Client: The target is anaerobic ribonucleoside-triphosphate reductase-activating protein.

Target sequence: MKYGQIRKYDVANGPGIRTTFFISGCDRNCKNCFNRDYMDFNYGKTWNDESLKEVLSYLKLKEVEGLTILGGEPFESPEGLYDALVQIREETDKSIRIYSGFKFEVLNNFRLSRKILELIDVLVDGEFVEDLKDLKLKFRGSSNQRIIDVKKSLKYNNVILLDGYN

Starting minibinder sequence: GEPIPIAGADPEEFKVNIFRLLAMAERAKAEGDTKGQAEALEVIQDHYALIQELWPNFLSPAEKAEIERRIERLKQ

Predicted starting complex, target first:
Amino acid sequence: MKYGQIRKYDVANGPGIRTTFFISGCDRNCKNCFNRDYMDFNYGKTWNDESLKEVLSYLKLKEVEGLTILGGEPFESPEGLYDALVQIREETDKSIRIYSGFKFEVLNNFRLSRKILELIDVLVDGEFVEDLKDLKLKFRGSSNQRIIDVKKSLKYNNVILLDGYN
Amino acid sequence: GEPIPIAGADPEEFKVNIFRLLAMAERAKAEGDTKGQAEALEVIQDHYALIQELWPNFLSPAEKAEIERRIERLKQ
Repeated sequence: MKYGQIRKYDVANGPGIRTTFFISGCDRNCKNCFNRDYMDFNYGKTWNDESLKEVLSYLKLKEVEGLTILGGEPFESPEGLYDALVQIREETDKSIRIYSGFKFEVLNNFRLSRKILELIDVLVDGEFVEDLKDLKLKFRGSSNQRIIDVKKSLKYNNVILLDGYN
Repeated sequence: GEPIPIAGADPEEFKVNIFRLLAMAERAKAEGDTKGQAEALEVIQDHYALIQELWPNFLSPAEKAEIERRIERLKQ
């Protein structure tokens, strides 16, 4: 698994001040995707124990509300993502949020993707659609995307939107 | 710094958190934590540039002036 960057303090990708981790690699052919460098699975640095230690050290800071994972497509590196999230959850109960072009319904039907969903709090699902772009949307890029309460959605086996964000 | 990829943002939260980062950097300066001050300042400058790029008219002139004045003091 490769990543483009780890940001200690990010205020652009989720509520509060968050640590962000930008996974490389995406097989989507998104026209005008603003994250084009992240389409390349070889872009950036290799995720390893040093990367994990760095992220964990940031998540211990009282100012950091949680972790946001985005970049290319996180669920297209599912083995590395799952392994990282298991280790992160051993050390913190802080909020974990993932942005994905895949819909919850699709991810919930694949065993490894479902195991990843079990480790996070919020999924923002759906492809970015430039014709539906709206910079006034709270924590989503286009109006087709959904901000999902993952724990409730898994519990009820149905998409439950996060209150106050859709 | 490196460009900040954005999947989606909220301009009000973005602004509130820029002011939180300013307070963090000012606290670091007051405590003599020069590393923490410099780290927070870099983040503030990156995000201040970004909020103006994304929403050019969102910050009022007074808000811009206050943020810029506080950044300048943090550089000293």

Consultant: All structures and binding effects here come from computation, not from measurement.

Client: What does I6G do to the starting binder?

Consultant: It underperforms in silico, so the start remains the baseline. The binder's I6 sits in a loop and only grazes target A12, N13, F34 and N35, yet with glycine there is no reliable predicted complex. Such light contacts hardly explain that. Glycine may make the loop too flexible to hold its shape.

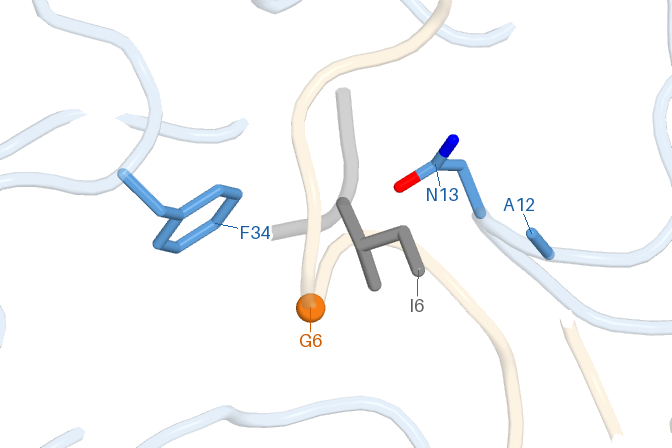
I6G is overlaid on the earlier pose, with the old side chain gray, the new residue orange and target A12, N13 and F34 blue. The close-ups each come from a single predicted structure, whose polar contacts are dashed; only those that persist from model to model count as bonds in the text.

Client: How about P5F with N17M?

Consultant: That candidate is far inferior by the score. In the baseline, loop residue P5 rests against target F22 and hydrogen-bonds through its backbone to target N13. Binder N17, in helix 1, meets target V11, G16 and I17 and hydrogen-bonds to the G16 backbone. The candidate cannot be placed with confidence. Either larger side chain could be a poor fit.

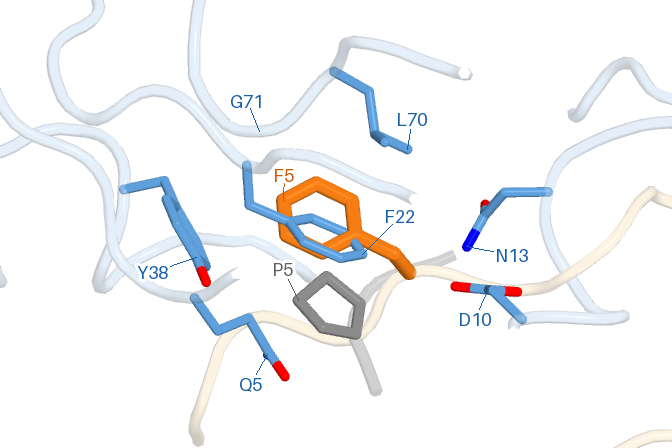
P5F is overlaid on the earlier pose near target N13, F22 and Y38.

Client: And L21E with L54N?

Consultant: The pair underperforms badly in silico. Binder L21, in helix 1, lies against target Y9 and I17, while L54, in helix 2, just brushes target L135. No dependable binding arrangement emerges afterward. Burying a charge against nonpolar side chains is a plausible cost, but the two substitutions are not separated.

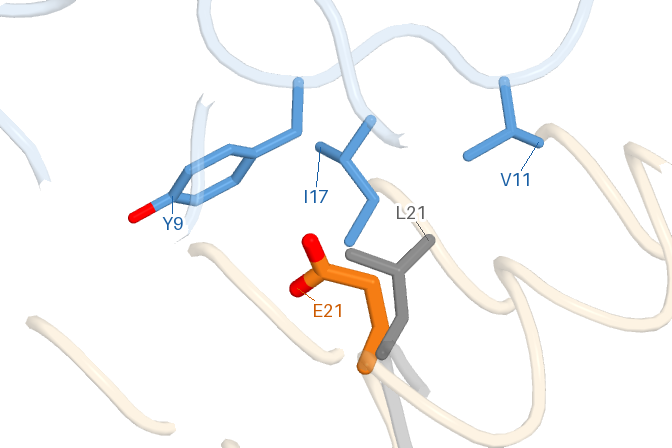
L21E is superimposed on the earlier pose beside target Y9, V11 and I17.

Client: What happens with P3Y and I4Q?

Consultant: By the score, this is far inferior to the baseline. In the binder's opening loop, the P3 backbone hydrogen-bonds to target Q5, and I4 leans on target R7. With both replaced, the binder's position is uncertain. Proline's rigidity, isoleucine's nonpolar surface or both may help seat this segment.

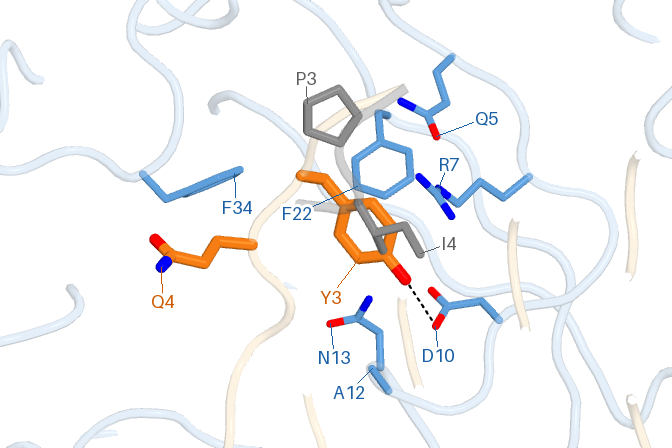
P3Y and I4Q appear with target residues including Q5, R7 and F22.

Client: What about L21I alone?

Consultant: It roughly ties in silico, and the baseline keeps L21. Isoleucine retains the contact with target I17 but loses Y9, while binder P5 picks up target F34. The position seems to tolerate another hydrophobic side chain of the same size.

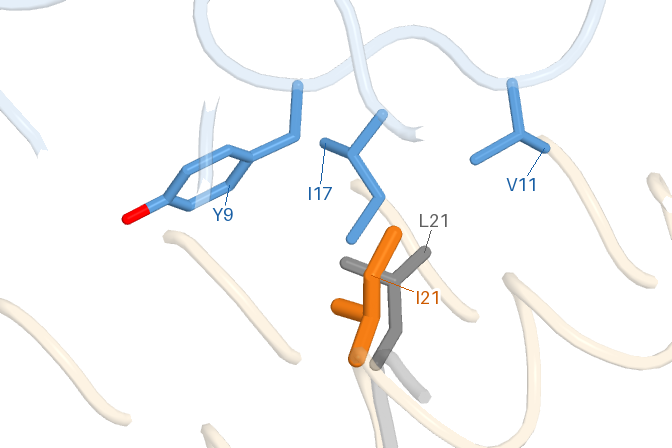
L21I is shown with target Y9, V11 and I17.

Client: How does E39Y with H47R fare?

Consultant: It underperforms by a wide margin in silico. Both positions are in helix 2, where E39 forms a salt bridge with target K8, and H47 sits against target V11 and hydrogen-bonds to its backbone. The candidate has no trustworthy modelled placement. Tyrosine cannot keep the salt bridge, and arginine may be too long for histidine's site, so either could contribute.

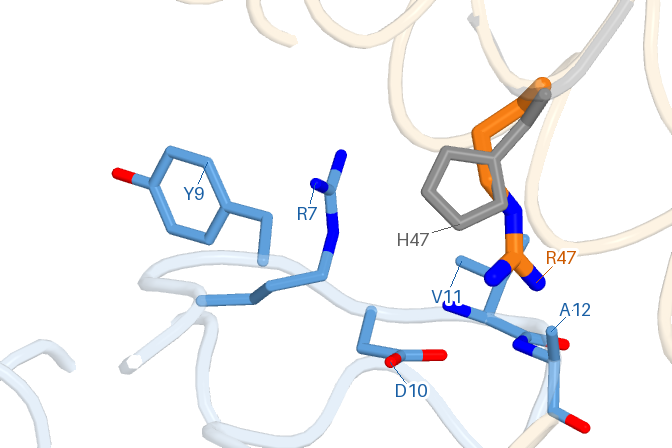
H47R is overlaid on the earlier pose near target D10, V11 and A12.

Client: Suppose the substitutions are I6V and G36E?

Consultant: That candidate outperforms the start in silico and becomes the baseline. Binder G36, in helix 2, has no lasting target contact, whereas E36 forms a salt bridge with target K8 and both hydrogen-bonds to and rests against target Y9. Binder V6 skims much the same surface as I6, apart from target N35. The glutamate's contacts offer a likely explanation, though neither substitution is tested alone.

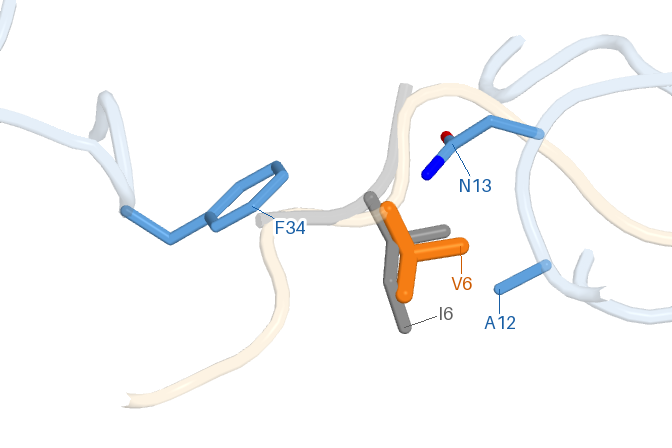
I6V is shown beside target A12, N13 and F34.

Client: On that baseline, what does P5I do?

Consultant: It is inferior by the score, so P5 stays. Isoleucine preserves the backbone hydrogen bond to target N13 and the contacts with F22, F34 and Y38, losing only N35. With so much retained, I suspect proline's ring matters by restraining the loop, which a hydrophobic side chain alone cannot do as well.

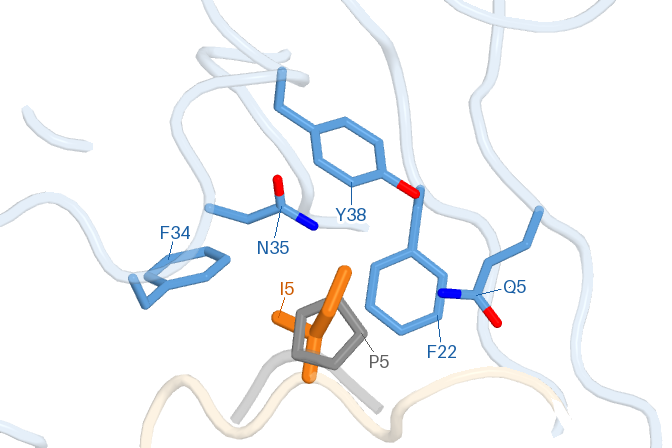
P5I is shown among target F22, F34, N35 and Y38.

Client: What about E13N in the binder?

Consultant: It is superior by the score and is carried forward. In the current baseline, this helix 1 glutamate only lies against target F139. Asparagine keeps that contact, adds target P15 and hydrogen-bonds to the backbone of target V11, G14 and G16. Its shorter, neutral amide can both donate and accept hydrogen bonds, which probably suits this loop's exposed backbone. Elsewhere, binder A9 gains a backbone bond with target F139, while binder N17 loses its bond to G16.

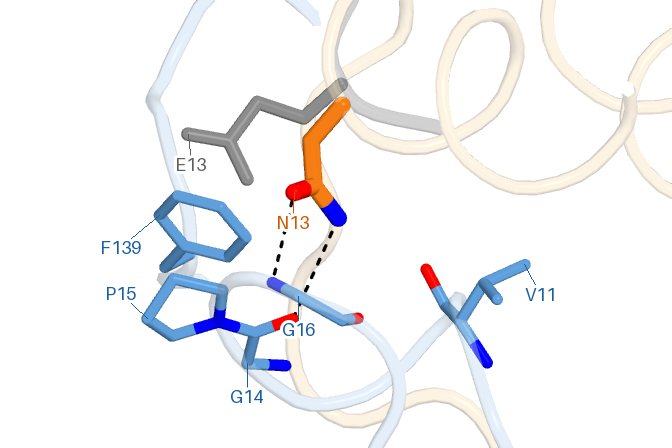
E13N appears with target V11, G14, P15, G16 and F139.

Client: And N17L, one helical turn along?

Consultant: In silico, it underperforms heavily. Leucine still touches target V11 and G16 but loses I17. Binder N13 also loses target G14 and P15, and the bond from binder A9 to target F139 disappears. New contacts from binder L21 to target V11 and from binder M24 to target I17 evidently do not compensate. Leucine may fit this polar backbone poorly and unsettle its neighbors.

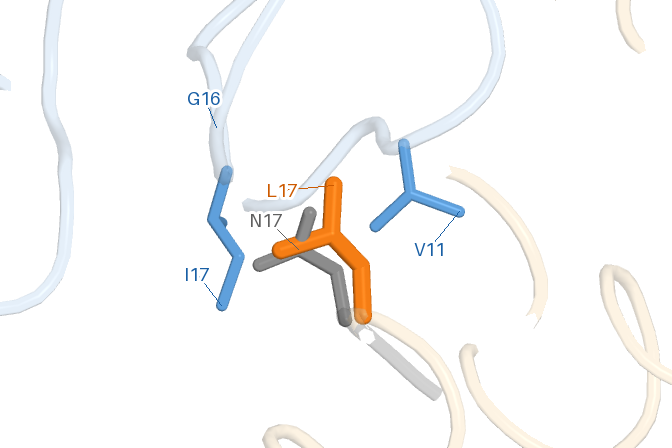
N17L is shown against target V11, G16 and I17.

Client: What comes of F14I with W55F?

Consultant: This candidate outperforms the baseline in silico, and both substitutions are kept. In helix 1, I14 holds on to target V11 but gives up A12. In the loop after helix 2, F55 lacks tryptophan's hydrogen bond to the target L135 backbone and only grazes that residue. Binder A9 also loses its packing against target A12 and its bond to F139. These are all losses, so the contacts do not explain the improvement.

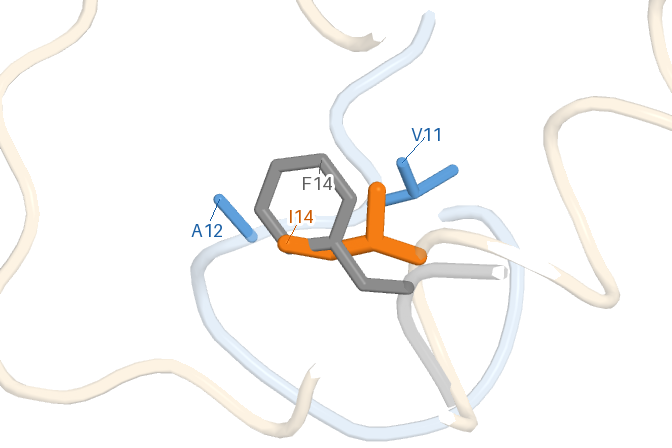
F14I is shown beside target V11 and A12.

Client: How do P5S and A9Y do together?

Consultant: They are far inferior by the score. Serine hydrogen-bonds to target N13 but gives up proline's contacts with F22, F34 and Y38. In the same binder loop, Y9 settles against target A12, which alanine only brushes. Binder V6 gains target Y99, but I4 and D46 lose their interactions with target R7, and A7 loses its bond to target N13. This suggests a shifted loop, which either substitution might cause.

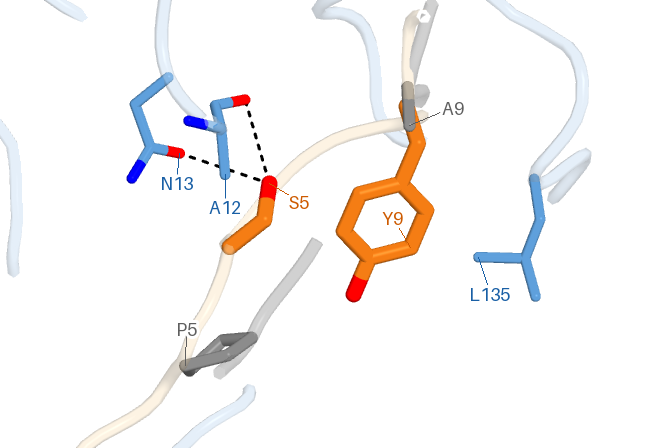
P5S and A9Y appear near target A12, N13 and L135, with the old binder overlaid on the new pose.

Client: What about D46W?

Consultant: It underperforms in silico. Binder D46, in helix 2, forms a salt bridge with target R7, whereas tryptophan finds no stable partner. Binder I4 gains target F22, but that seems too little to offset losing a polar partner for the arginine.

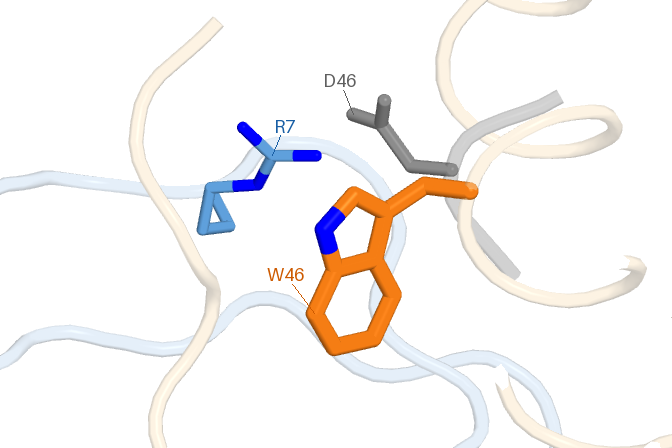
D46W is shown with target R7.

Client: And D46Q combined with V43A?

Consultant: By the score, that pair is superior, and it becomes the baseline. Q46 replaces the salt bridge with a hydrogen bond to target R7. Also in helix 2, the smaller A43 still touches target Y9, and E39 now lies against target K8. So position 46 apparently need not be charged, at least alongside alanine at 43. How much each substitution contributes is unresolved.

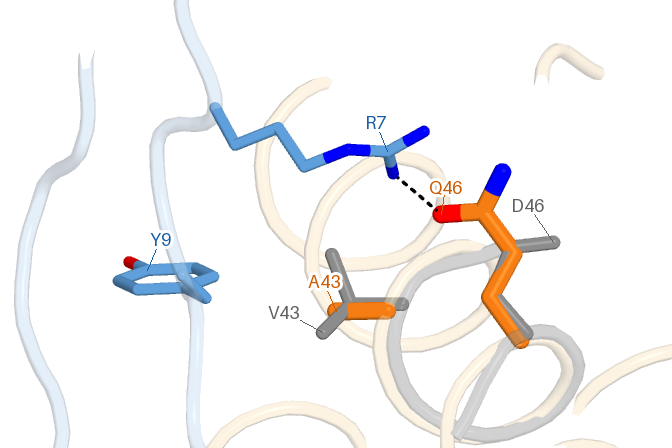
V43A and D46Q appear with target R7 and Y9.

Client: What do A7M and A38R do?

Consultant: They come out about level in silico, so the baseline is unchanged. In the binder loop, M7 keeps alanine's contacts with target N13 and Y99, adds packing against F34, F128 and G141, and moves a backbone hydrogen bond from G141 to R140. Position 38, in helix 2, makes no persistent contact either way. More contact does not necessarily mean stronger predicted binding.

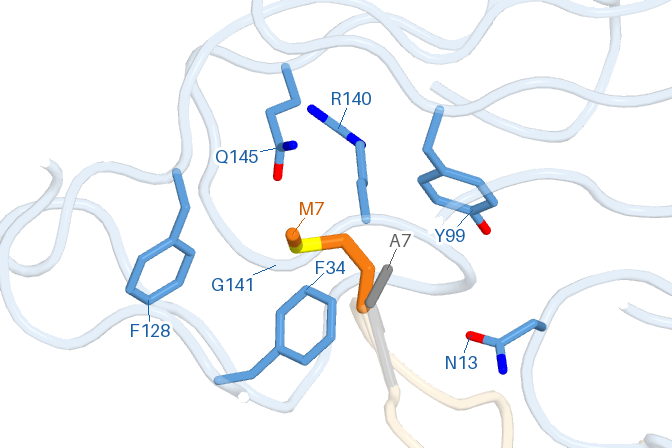
A7M is shown among target N13, F34, Y99, F128, R140 and G141.

Client: How about A7V with N17T?

Consultant: That candidate underperforms severely in silico. Binder V7 keeps target N13 and Y99 and adds F34 and L70, but loses the backbone bond to G141. Binder T17 keeps target V11 and I17 but loses G16. Elsewhere, binder R20 gains a salt bridge with target E65, and M24 reaches target I17. Both new side chains branch close to the backbone, which may be awkward at either site.

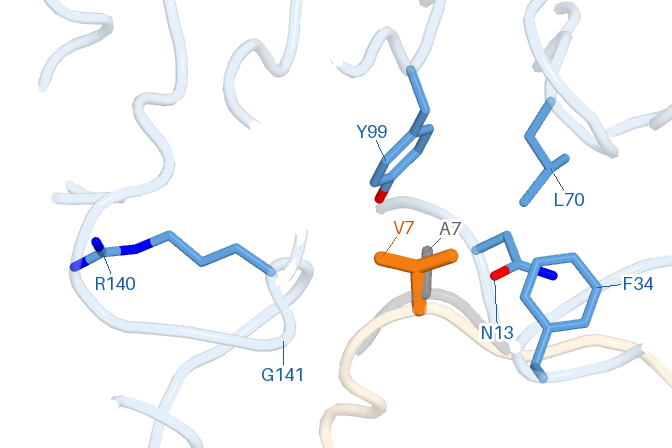
A7V is shown among target N13, F34, L70, Y99 and G141.

Client: What about N13T with H47Q in the binder?

Consultant: It is far inferior by the score and is not kept. In the baseline, binder N13 bonds to the backbone of target V11, G14 and G16, while H47 touches target D10 and V11 and bonds to the V11 backbone. The candidate's modelled complex is too uncertain to interpret. Both replacements are polar, so reach and geometry may matter at one or both positions.

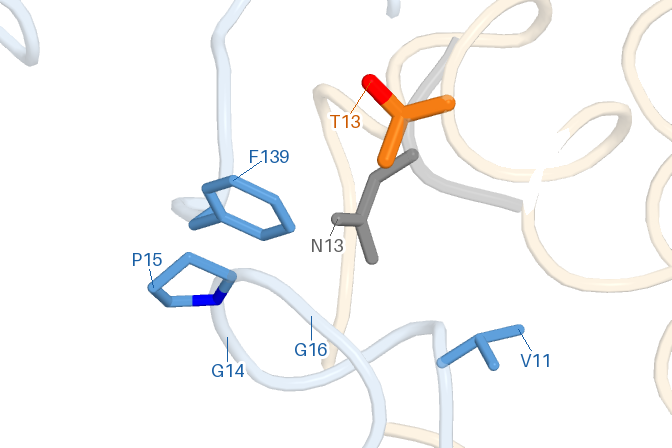
N13T appears with target V11, G14, P15, G16 and F139.

Client: Which design is best overall?

Consultant: The one carrying I6V, E13N, F14I, G36E, V43A, D46Q and W55F. It far outperforms the start in silico, and its interface is predicted with confidence.

Its sequence is: GEPIPVAGADPENIKVNIFRLLAMAERAKAEGDTKEQAEALEAIQQHYALIQELFPNFLSPAEKAEIERRIERLKQ

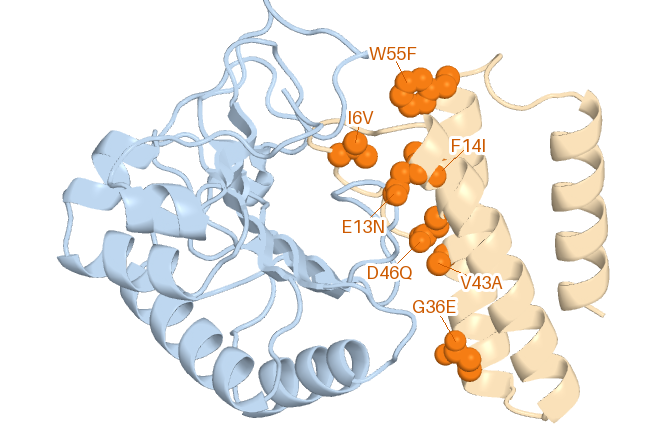
The whole final complex shows the target in pale blue, the binder in pale orange and the side chains that differ from the start as orange spheres.

Client: So what does this target want from a binder?

Consultant: The predictions favor an opening loop that binds through its backbone, with binder P3 bonding to target Q5 and R7, P5 and A7 to target N13, A7 also to target G141, and G8 to target F139. Proline is preferred at 5, against target F22 and F34, and a nonpolar side chain at 6 is preferred to glycine.

In helix 1, they favor small amides at 13 and 17 facing the target loop from V11 to I17, with binder N13 supplying hydrogen bonds to its backbone. Hydrophobic residues at 14, 21 and 24 cover target V11, I17 and Y9.

In helix 2, they favor acidic residues at 36 and 39 for target K8, a small nonpolar residue at 43 for target Y9, a polar partner at 46 for target R7, and histidine at 47 for the target V11 backbone. Several of these preferences rest on paired substitutions.

The predictions argue most directly against glycine at 6, isoleucine at 5, leucine at 17 and tryptophan at 46. Less certainly, because the evidence comes from pairs, they also disfavor a charge at 21 and replacing binder P3, I4 or H47.